The target is a SpoVT-AbrB domain-containing protein from Paenibacillus.

Target sequence: MLKELKIAIDKQQQVSVRTKDGEITVGLPKHSTDPERVKIYTPNEVVSVPLNEINHVMRIIGLPVK

Starting antibody Fv, with VH and VL each numbered sequentially: VH: QVQLVQSGGEVKKPGASVKVSCKASGYNFLIGLISWVRQAPGQGLEWMGWIEPSDGETNYEQKFQGRVTMTTDTSTGTAYMELRSLTSDDTAVYYCARGHLNEENLELVNGLAVWGQGTTVTVSS VL: DIQLTQSPDSLAVSLGERATINCKSSQSLLFKYRKKNALAWYQQKPGQPPKLLIYWASTRASGVPDRFSGSGSGTDFTLTISSLQAEDVAVYYCQQNRNQTRTFGGGTKVDIK

Folding the sequences together gives this model.
Amino acid sequence: MLKELKIAIDKQQQVSVRTKDGEITVGLPKHSTDPERVKIYTPNEVVSVPLNEINHVMRIIGLPVK
Amino acid sequence: QVQLVQSGGEVKKPGASVKVSCKASGYNFLIGLISWVRQAPGQGLEWMGWIEPSDGETNYEQKFQGRVTMTTDTSTGTAYMELRSLTSDDTAVYYCARGHLNEENLELVNGLAVWGQGTTVTVSS
Amino acid sequence: DIQLTQSPDSLAVSLGERATINCKSSQSLLFKYRKKNALAWYQQKPGQPPKLLIYWASTRASGVPDRFSGSGSGTDFTLTISSLQAEDVAVYYCQQNRNQTRTFGGGTKVDIK
């Protein structure tokens, strides 16, 4: 799952991230100055997520369904 | 527009199973969770569990553990909830629900913004 | 598991008056890395699915009138209807979204006095 996150950062791809509490965060992942965290840029805020709280990462790759 | 359309009402006998479908449209089915919530006549809302379509992971409320199975068919954008070993206490309206995702900017509303119309399941002898 | 206790069970308020509904959680609902409380409020009228009113404790969902507001943090939360209208007669539920489960409160019925 962290490999998917690295790929998404490198390719500037949006992700869907589920944390241990079941919360879903959707946004653009970027490196944090804290190596134990990732920043996820949502439309409304930047969410700093501890890497050890991440249970699942899905890259969103050109999959809008209409 | 995002819609959740559920299968029709069912009458079951004690001991039977029921499988309710929830057809999603208007959004990327793989993003977010789908929750199942039921409501017995005259009672409050009871969360049953959720499924994440992208990996098939589920989380069930303890009282349903062992009796419920939630699945998805990603090719049709459909979620399913199967409840086994029915008793009269399972008579309720069953809802599927999810957060709202704006597909253009990927804004995800926290909370259950989109609800199916409900499926009445009646369990009687 | 997180338990939610709503009070009162029912409430009668005159038209145009303030209605206040409380929800108390057995554990803090604060998301540290979002600095937001994972609590939602729903309105349900007879024969209808619930309708989302408030999420993140205080954020009004799209299309919800300004008279609905949410407040509180940690374990104590409030839904306020600043000027009750006839169409606000309904049952109101809080819901926690803090942990793996998604518990609802027991509901508060709001009627016109």
């Amino acid at each position: 799952m962290l490999k998917e996150l690295k790929i998404a950062i490198d390719k500037q791809q949006q992700v869907s991230v589920r944390t241990k509490d079941g919360e879903i965060t959707v946004g653009l992942p970027k490196h944090s100055t804290d190596p134990e965290r990732v920043k996820i840029y949502t439309p409304n805020e930047v969410v700093s997520v501890p890497l050890n709280e991440i249970n699942h990462v899905m890259r969103i790759i050109g999959l809008p369904v209409k | 527009q995002v819609q959740l359309v559920q299968s029709g009402g069912e009458v079951k006998k004690p001991g039977a199973s029921v499988k309710v479908s929830c057809k999603a449209s208007g959004y990327n089915f793989l993003i977010g969770l789908i929750s199942w919530v039921r409501q017995a006549p005259g009672q409050g809302l009871e969360w049953m569990g959720w499924i994440e379509p992208s990996d098939g992971e589920t989380n069930y409320e303890q009282k349903f553990q062992g009796r419920v199975t939630m699945t998805t068919d990603t090719s049709t954008g459909t979620a399913y909830m199967e409840l086994r070993s029915l008793t009269s206490d399972d008579t309720a309206v069953y809802y599927c629900a999810r957060g709202h995702l704006n597909e253009e900017n990927l804004e995800l509303v926290n909370g259950l913004a989109v609800w199916g119309q409900g499926t009445t399941v009646t369990v009687s002898s | 598991d997180i338990q939610l206790t709503q009070s009162p069970d029912s409430l009668a308020v005159s038209l145009g008056e303030r209605a206040t509904i409380n929800c108390k959680s057995s554990q803090s609902l604060l998301f540290k890395y979002r600095k937001k409380n994972a609590l939602a409020w729903y309105q349900q009228k007879p024969g209808q699915p619930p309708k989302l009113l408030i999420y993140w404790a205080s954020t009004r969902a799209s299309g919800v009138p300004d008279r609905f507001s949410g407040s509180g943090s940690g374990t104590d939360f409030t839904l306020t209807i600043s000027s009750l209208q006839a169409e606000d007669v309904a049952v109101y539920y809080c819901q926690q979204n803090r942990n793996q489960t998604r518990t609802f409160g027991g509901g508060t019925k709001v009627d016109i006095k």

All structures and outcomes described here were computed, and none was measured in an experiment.

In round 1, VH I31W + VH E57L ranked about level with the starting design, which remained the parent sequence. In CDR-H1, I31 had rested against target I60, whereas tryptophan lay against target M58 and hydrogen-bonded to S16. In CDR-H2, L57 only grazed target R18, which the glutamate had contacted more fully. The salt bridge from VH D55 to that arginine also disappeared, so gains and losses may have cancelled.

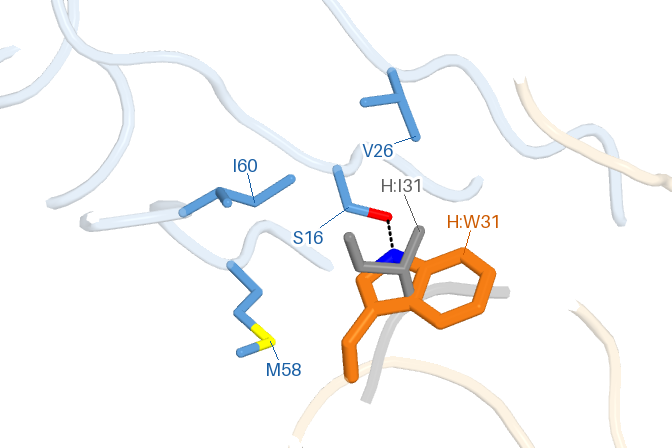
VH I31W near target S16, M58 and I60, with the old side chain in gray, the new one in orange and target residues in blue. These views use one predicted model apiece and draw its polar contacts as dashes; the text goes by what most predictions agree on, which may be fewer bonds.

Round 2 tested VH L33R + VH N110S, a far poorer predicted binder that was discarded. L33 had made a nonpolar contact with target I24, and N110 in CDR-H3 had hydrogen-bonded to target E23. The variant could not be placed reliably, so its contacts are unknown. A charged arginine may be ill suited to the surface of I24, but the serine could also have contributed.

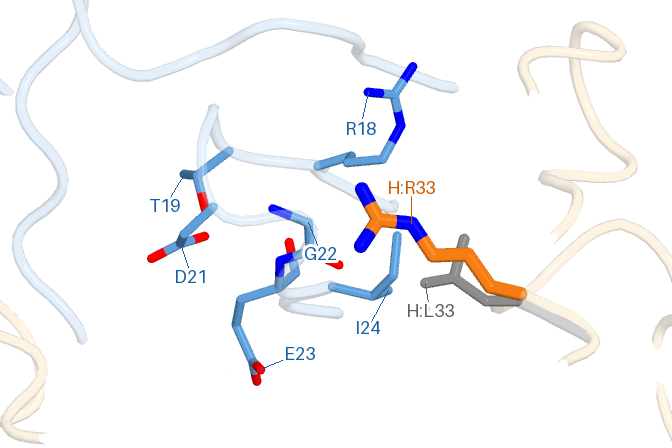
VH L33R laid onto the earlier design's pose, near target R18, G22 and I24.

VH L33A + VL R34S, in round 3, was predicted to bind more weakly and was not kept. Alanine fell short of target I24. In CDR-L1, R34 had formed salt bridges with target E23 and E45 and a hydrogen bond to T25. Serine hydrogen-bonded to E23 and still touched target V47, but could not pair charges. Shortening either side chain might explain the decline.

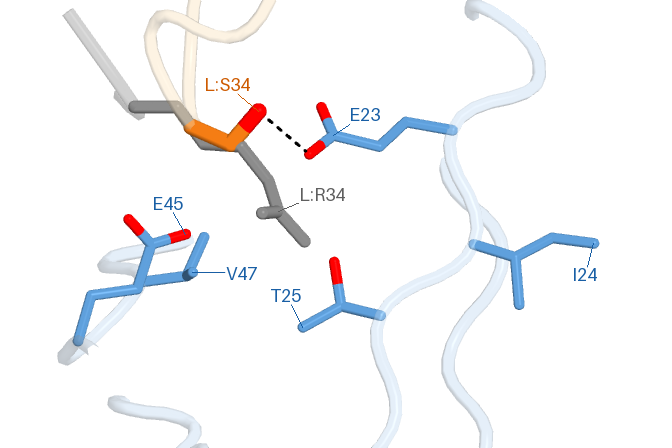
VL R34S beside target E23, T25, E45 and V47.

In round 4, VH Y27L + VH I31Y ranked far worse, leaving the parent sequence unchanged. Y27 had no persistent contact with the target, while I31 had touched target I60. No dependable pose emerged to explain the result. Bulk at position 31 alone seems an insufficient reason, since tryptophan had been tolerated; Y27 may have helped support CDR-H1.

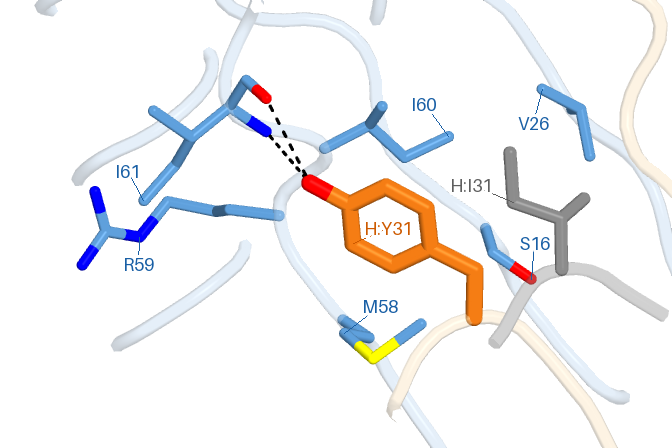
VH I31Y near target V26, M58 and I60.

Round 5 introduced VH D55G + VH L106P, which left predicted affinity about the same and was not adopted. Glycine gave up the aspartate's salt bridge to target R18 and its contact with H56, although VH S54 gained a hydrogen bond to that histidine through backbone atoms. In CDR-H3, proline merely brushed target Q14 and V26, where leucine had been seated. Neither original side chain appeared indispensable.

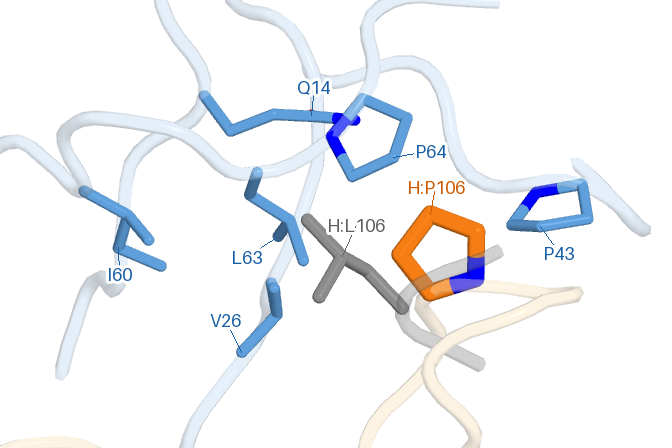
VH L106P near target Q14, V26 and P43.

The round 6 variant, VH L33V + VH E107D + VL R102S, was expected to reduce affinity greatly and was dropped. In the parent sequence, L33 touched target I24, E107 touched target P43 and hydrogen-bonded to N44, and R102 hydrogen-bonded to the backbone of target G22. The shorter replacements gave no trustworthy pose. Every variant lacking L33 had now fared worse, suggesting that leucine's size and shape mattered, although it was never changed alone.

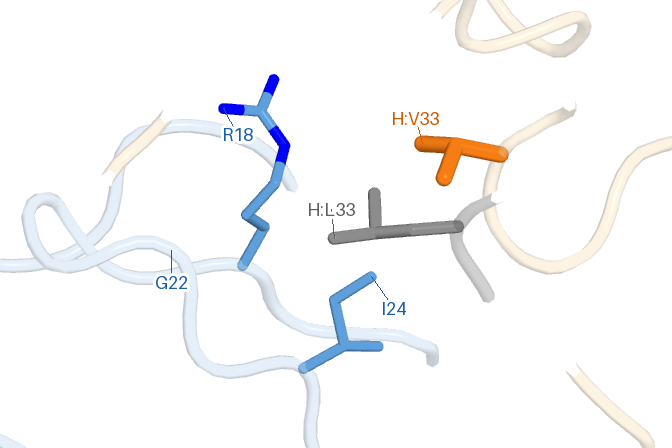
VH L33V near target R18, G22 and I24.

In round 7, VH N28Y + VH G99Q was a better predicted binder and became the parent sequence. N28 in CDR-H1 had touched target L63, and tyrosine extended that contact to P64. An aromatic ring offers leucine and proline a broader nonpolar face than a small amide does. Q99 came lightly against target I24, where glycine had made no lasting contact. Either substitution could have contributed, and the gain came despite a lost hydrogen bond from VH E52 to target H56.

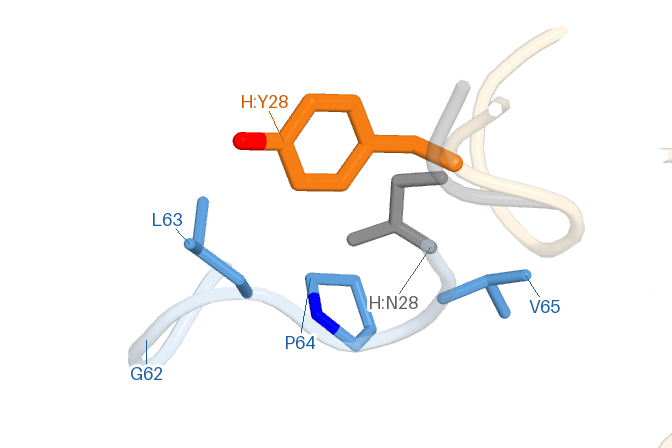
VH N28Y beside target L63 and P64.

VH A113G + VL F31S ranked better in round 8, and both substitutions were carried forward. In CDR-L1, F31 had lain against target D21 and E23; serine instead hydrogen-bonded to E23. A small hydroxyl plausibly suited this acidic patch better than a phenyl ring, although VH N110 lost its own hydrogen bond to E23. Position 113 in CDR-H3 engaged the target with neither side chain, so any effect there was presumably indirect.

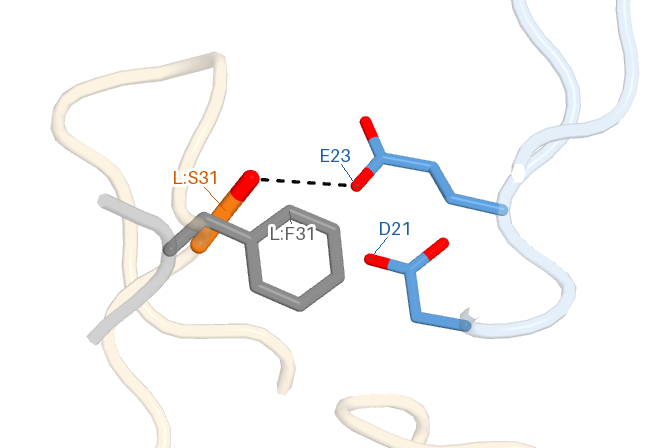
VL F31S beside target D21 and E23.

Round 9 combined VH Y28W + VH E52D + VH E57A, which was predicted to bind more tightly and replaced the parent sequence. Where tyrosine had touched target L63 in the preceding model, the larger tryptophan spanned I60, L63 and P64. In CDR-H2, D52 kept the salt bridge to target R18 with a shorter side chain, while giving up contact with I24. A57 had only a glancing contact with R18. Wider coverage of the hydrophobic patch is a plausible source of the gain, but the substitutions were not separated.

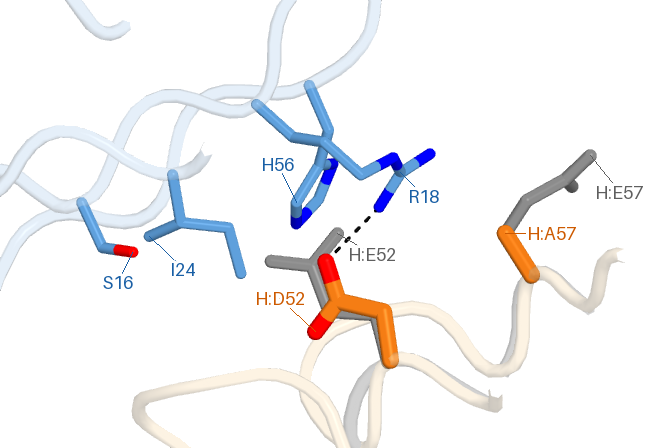
VH E52D + VH E57A near target R18, I24 and H56.

In round 10, VH D52H + VH H100Y made no clear difference to the ranking, and the parent sequence stood. Histidine exchanged the salt bridge with target R18 for a hydrogen bond and also reached I24, while VH W50 lost contact with the arginine. Position 100 in CDR-H3 had no consistent target partner before or after. A negative charge at position 52 therefore seemed replaceable by another polar interaction.

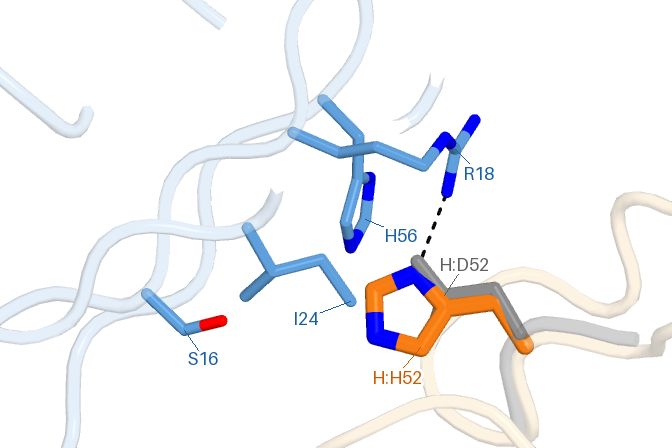
VH D52H near target R18 and I24.

VH L106F + VL R34F + VL Q100N, in round 11, was a comparable predicted binder and was not retained. F106 shifted from the leucine's partners, target Q14 and L63, to L63, P64 and K66. F34 lost the salt bridges but lay across target E23, T25, E45 and V47. In CDR-L3, N100 preserved the backbone hydrogen bonds with target K20 and D21 and added one to G22. Set beside the serine of round 3, this suggested that a large contact surface at VL position 34 might compensate for charge.

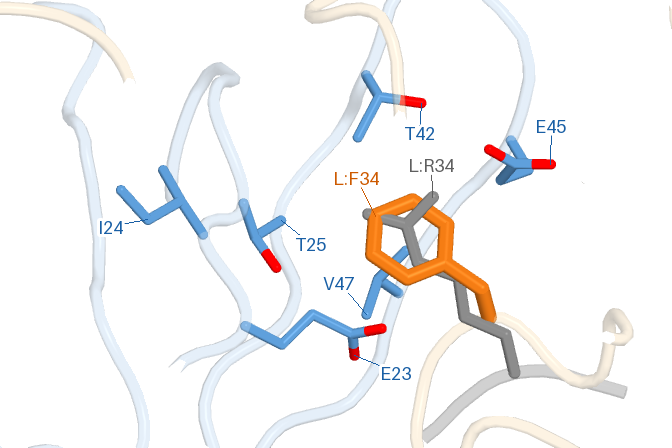
VL R34F among target E23, T25, E45 and V47.

Round 12 brought VH L108D + VL Y33K, which ranked worse and was rejected. L108 in CDR-H3 had covered target I24 and V26; aspartate reached only I24, placing a charge against a nonpolar side chain. Y33 in CDR-L1 had touched target T19 and P50 and hydrogen-bonded to E53. Lysine instead formed salt bridges with target D21 and E23, while VL R34 lost its bridge to E23 and VL K32 its bridge to E53. The new charge pairs may simply have displaced existing ones.

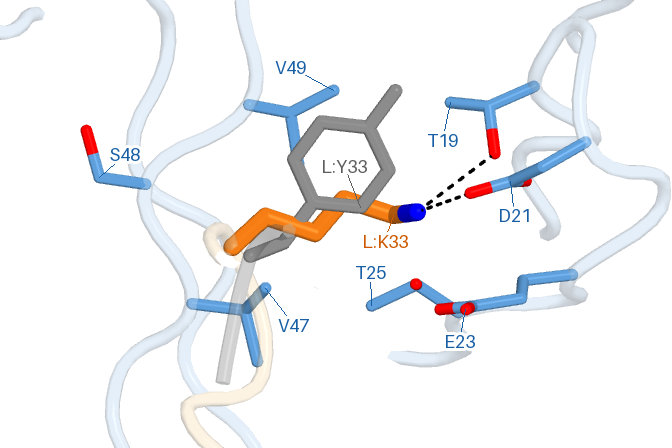
VL Y33K near target T19, D21, E23 and V47.

In round 13, VH N105S + VH L106F + VL Y33V was predicted to bind about as well as the parent sequence, which was retained. S105 loosened the asparagine's contact with target P43, and F106 met target P64 in place of Q14 and L63. V33 lost the hydrogen bond to target E53 and only skimmed V47 through P50. The bridge from VL K32 to E53 vanished again. Tolerance of these losses pointed to L108D or the introduced lysine as the likelier liability in round 12.

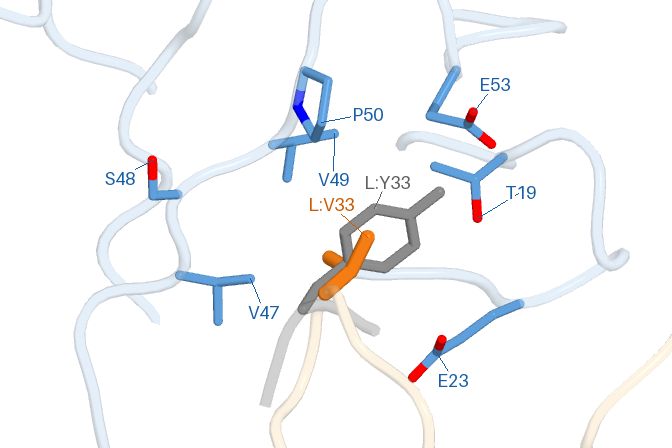
VL Y33V near target T19, V47, P50 and E53.

With VH E104W + VL R102Q in round 14, the ranking was essentially unchanged, and neither substitution was kept. Both glutamate and tryptophan at position 104 in CDR-H3 made only marginal contact with target K66. In CDR-L3, glutamine lost the arginine's hydrogen bond to the backbone of target G22. That bond appeared dispensable, making its loss alone an unlikely explanation for round 6.

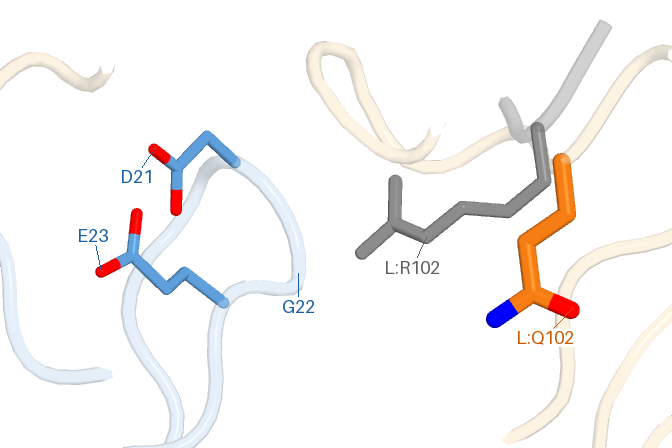
VL R102Q near target D21, G22 and E23.

Round 15 tested VH L30V + VH I31M + VL W56R, a poorer predicted binder that did not displace the parent sequence. V30 still met target M58, and M31 kept target I60 while adding V26. In CDR-L2, position 56 traded a faint contact with target E23 for one with E45. These direct changes explained little. The cost may have arisen in CDR-L1, where VL K32 and K36 lost their salt bridges to target E53 and E45, respectively.

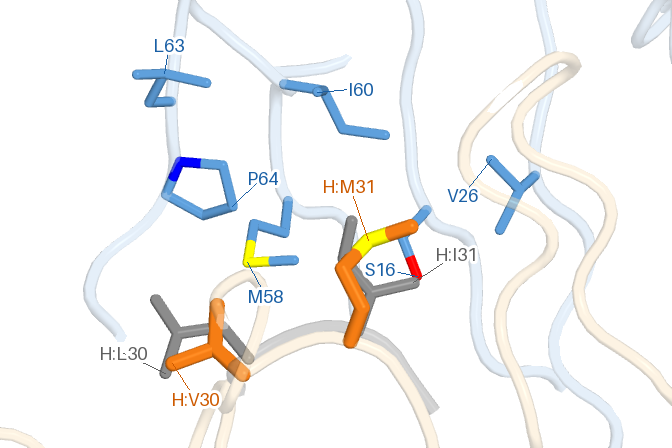
VH I31M + VH L30V near target V26, M58 and I60.

In round 16, VH S54H + VL Q100D was expected to reduce affinity and was set aside. H54 kept the serine's hydrogen bond to target H56 and its contact with M58, and also lay against H56. D100 retained the backbone pairing with target D21 but lost the hydrogen bond to the backbone of K20. Because the similarly sized asparagine had been tolerated, a negative charge beside target D21 is a reasonable suspect, though H54 cannot be excluded.

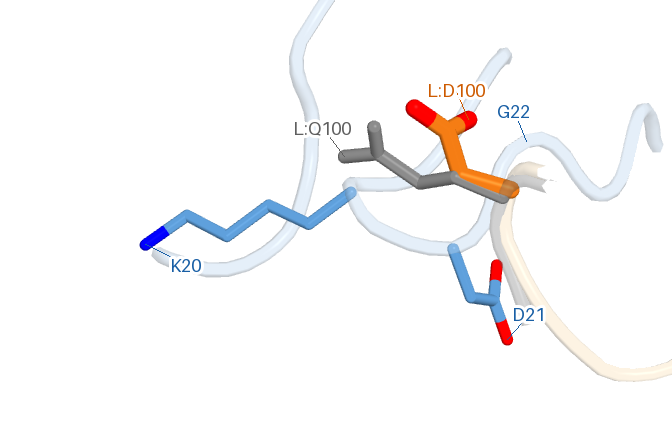
VL Q100D beside target K20, D21 and G22.

The best design overall came from round 9 and carried VH N28W + VH E52D + VH E57A + VH G99Q + VH A113G + VL F31S. It ranked far better than the starting design, and its interface was predicted with confidence.

Final sequence: VH: QVQLVQSGGEVKKPGASVKVSCKASGYWFLIGLISWVRQAPGQGLEWMGWIDPSDGATNYEQKFQGRVTMTTDTSTGTAYMELRSLTSDDTAVYYCARQHLNEENLELVNGLGVWGQGTTVTVSS VL: DIQLTQSPDSLAVSLGERATINCKSSQSLLSKYRKKNALAWYQQKPGQPPKLLIYWASTRASGVPDRFSGSGSGTDFTLTISSLQAEDVAVYYCQQNRNQTRTFGGGTKVDIK

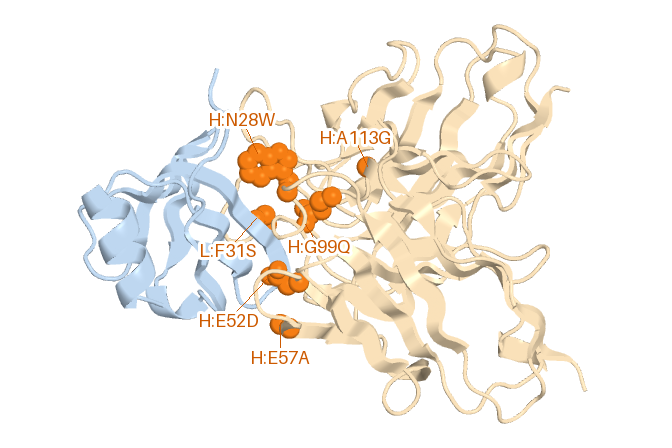
The whole final complex, with the target in pale blue, the binder in pale orange and side chains that differ from the start as orange spheres.

The predictions favor a binder that covers the target's hydrophobic surfaces with VH. This means a large aromatic residue at VH 28 against target I60, L63 and P64, aliphatic side chains at VH 30 and 31 against target M58 and I60, and leucines at VH 33 and 108 against target I24. Target R18 suits a polar partner at VH 52, aspartate in the best design, flanked by VH W50 and D55.

Toward the target's acidic face, the models favor a small hydrogen-bonding residue at VL 31 and a large side chain at VL 34, with VL R34, K36 and R98 pairing with target E23, E45 and D21. A neutral amide at VL 100 suits the target backbone around K20 and D21. Because substitutions were always combined, individual preferences remain inferences. With that limit, the predictions argue against replacing VH L33, putting charge against target I24, placing an acid beside target D21, or disturbing the CDR-L1 salt bridges to target E23 and E45 without compensating contact.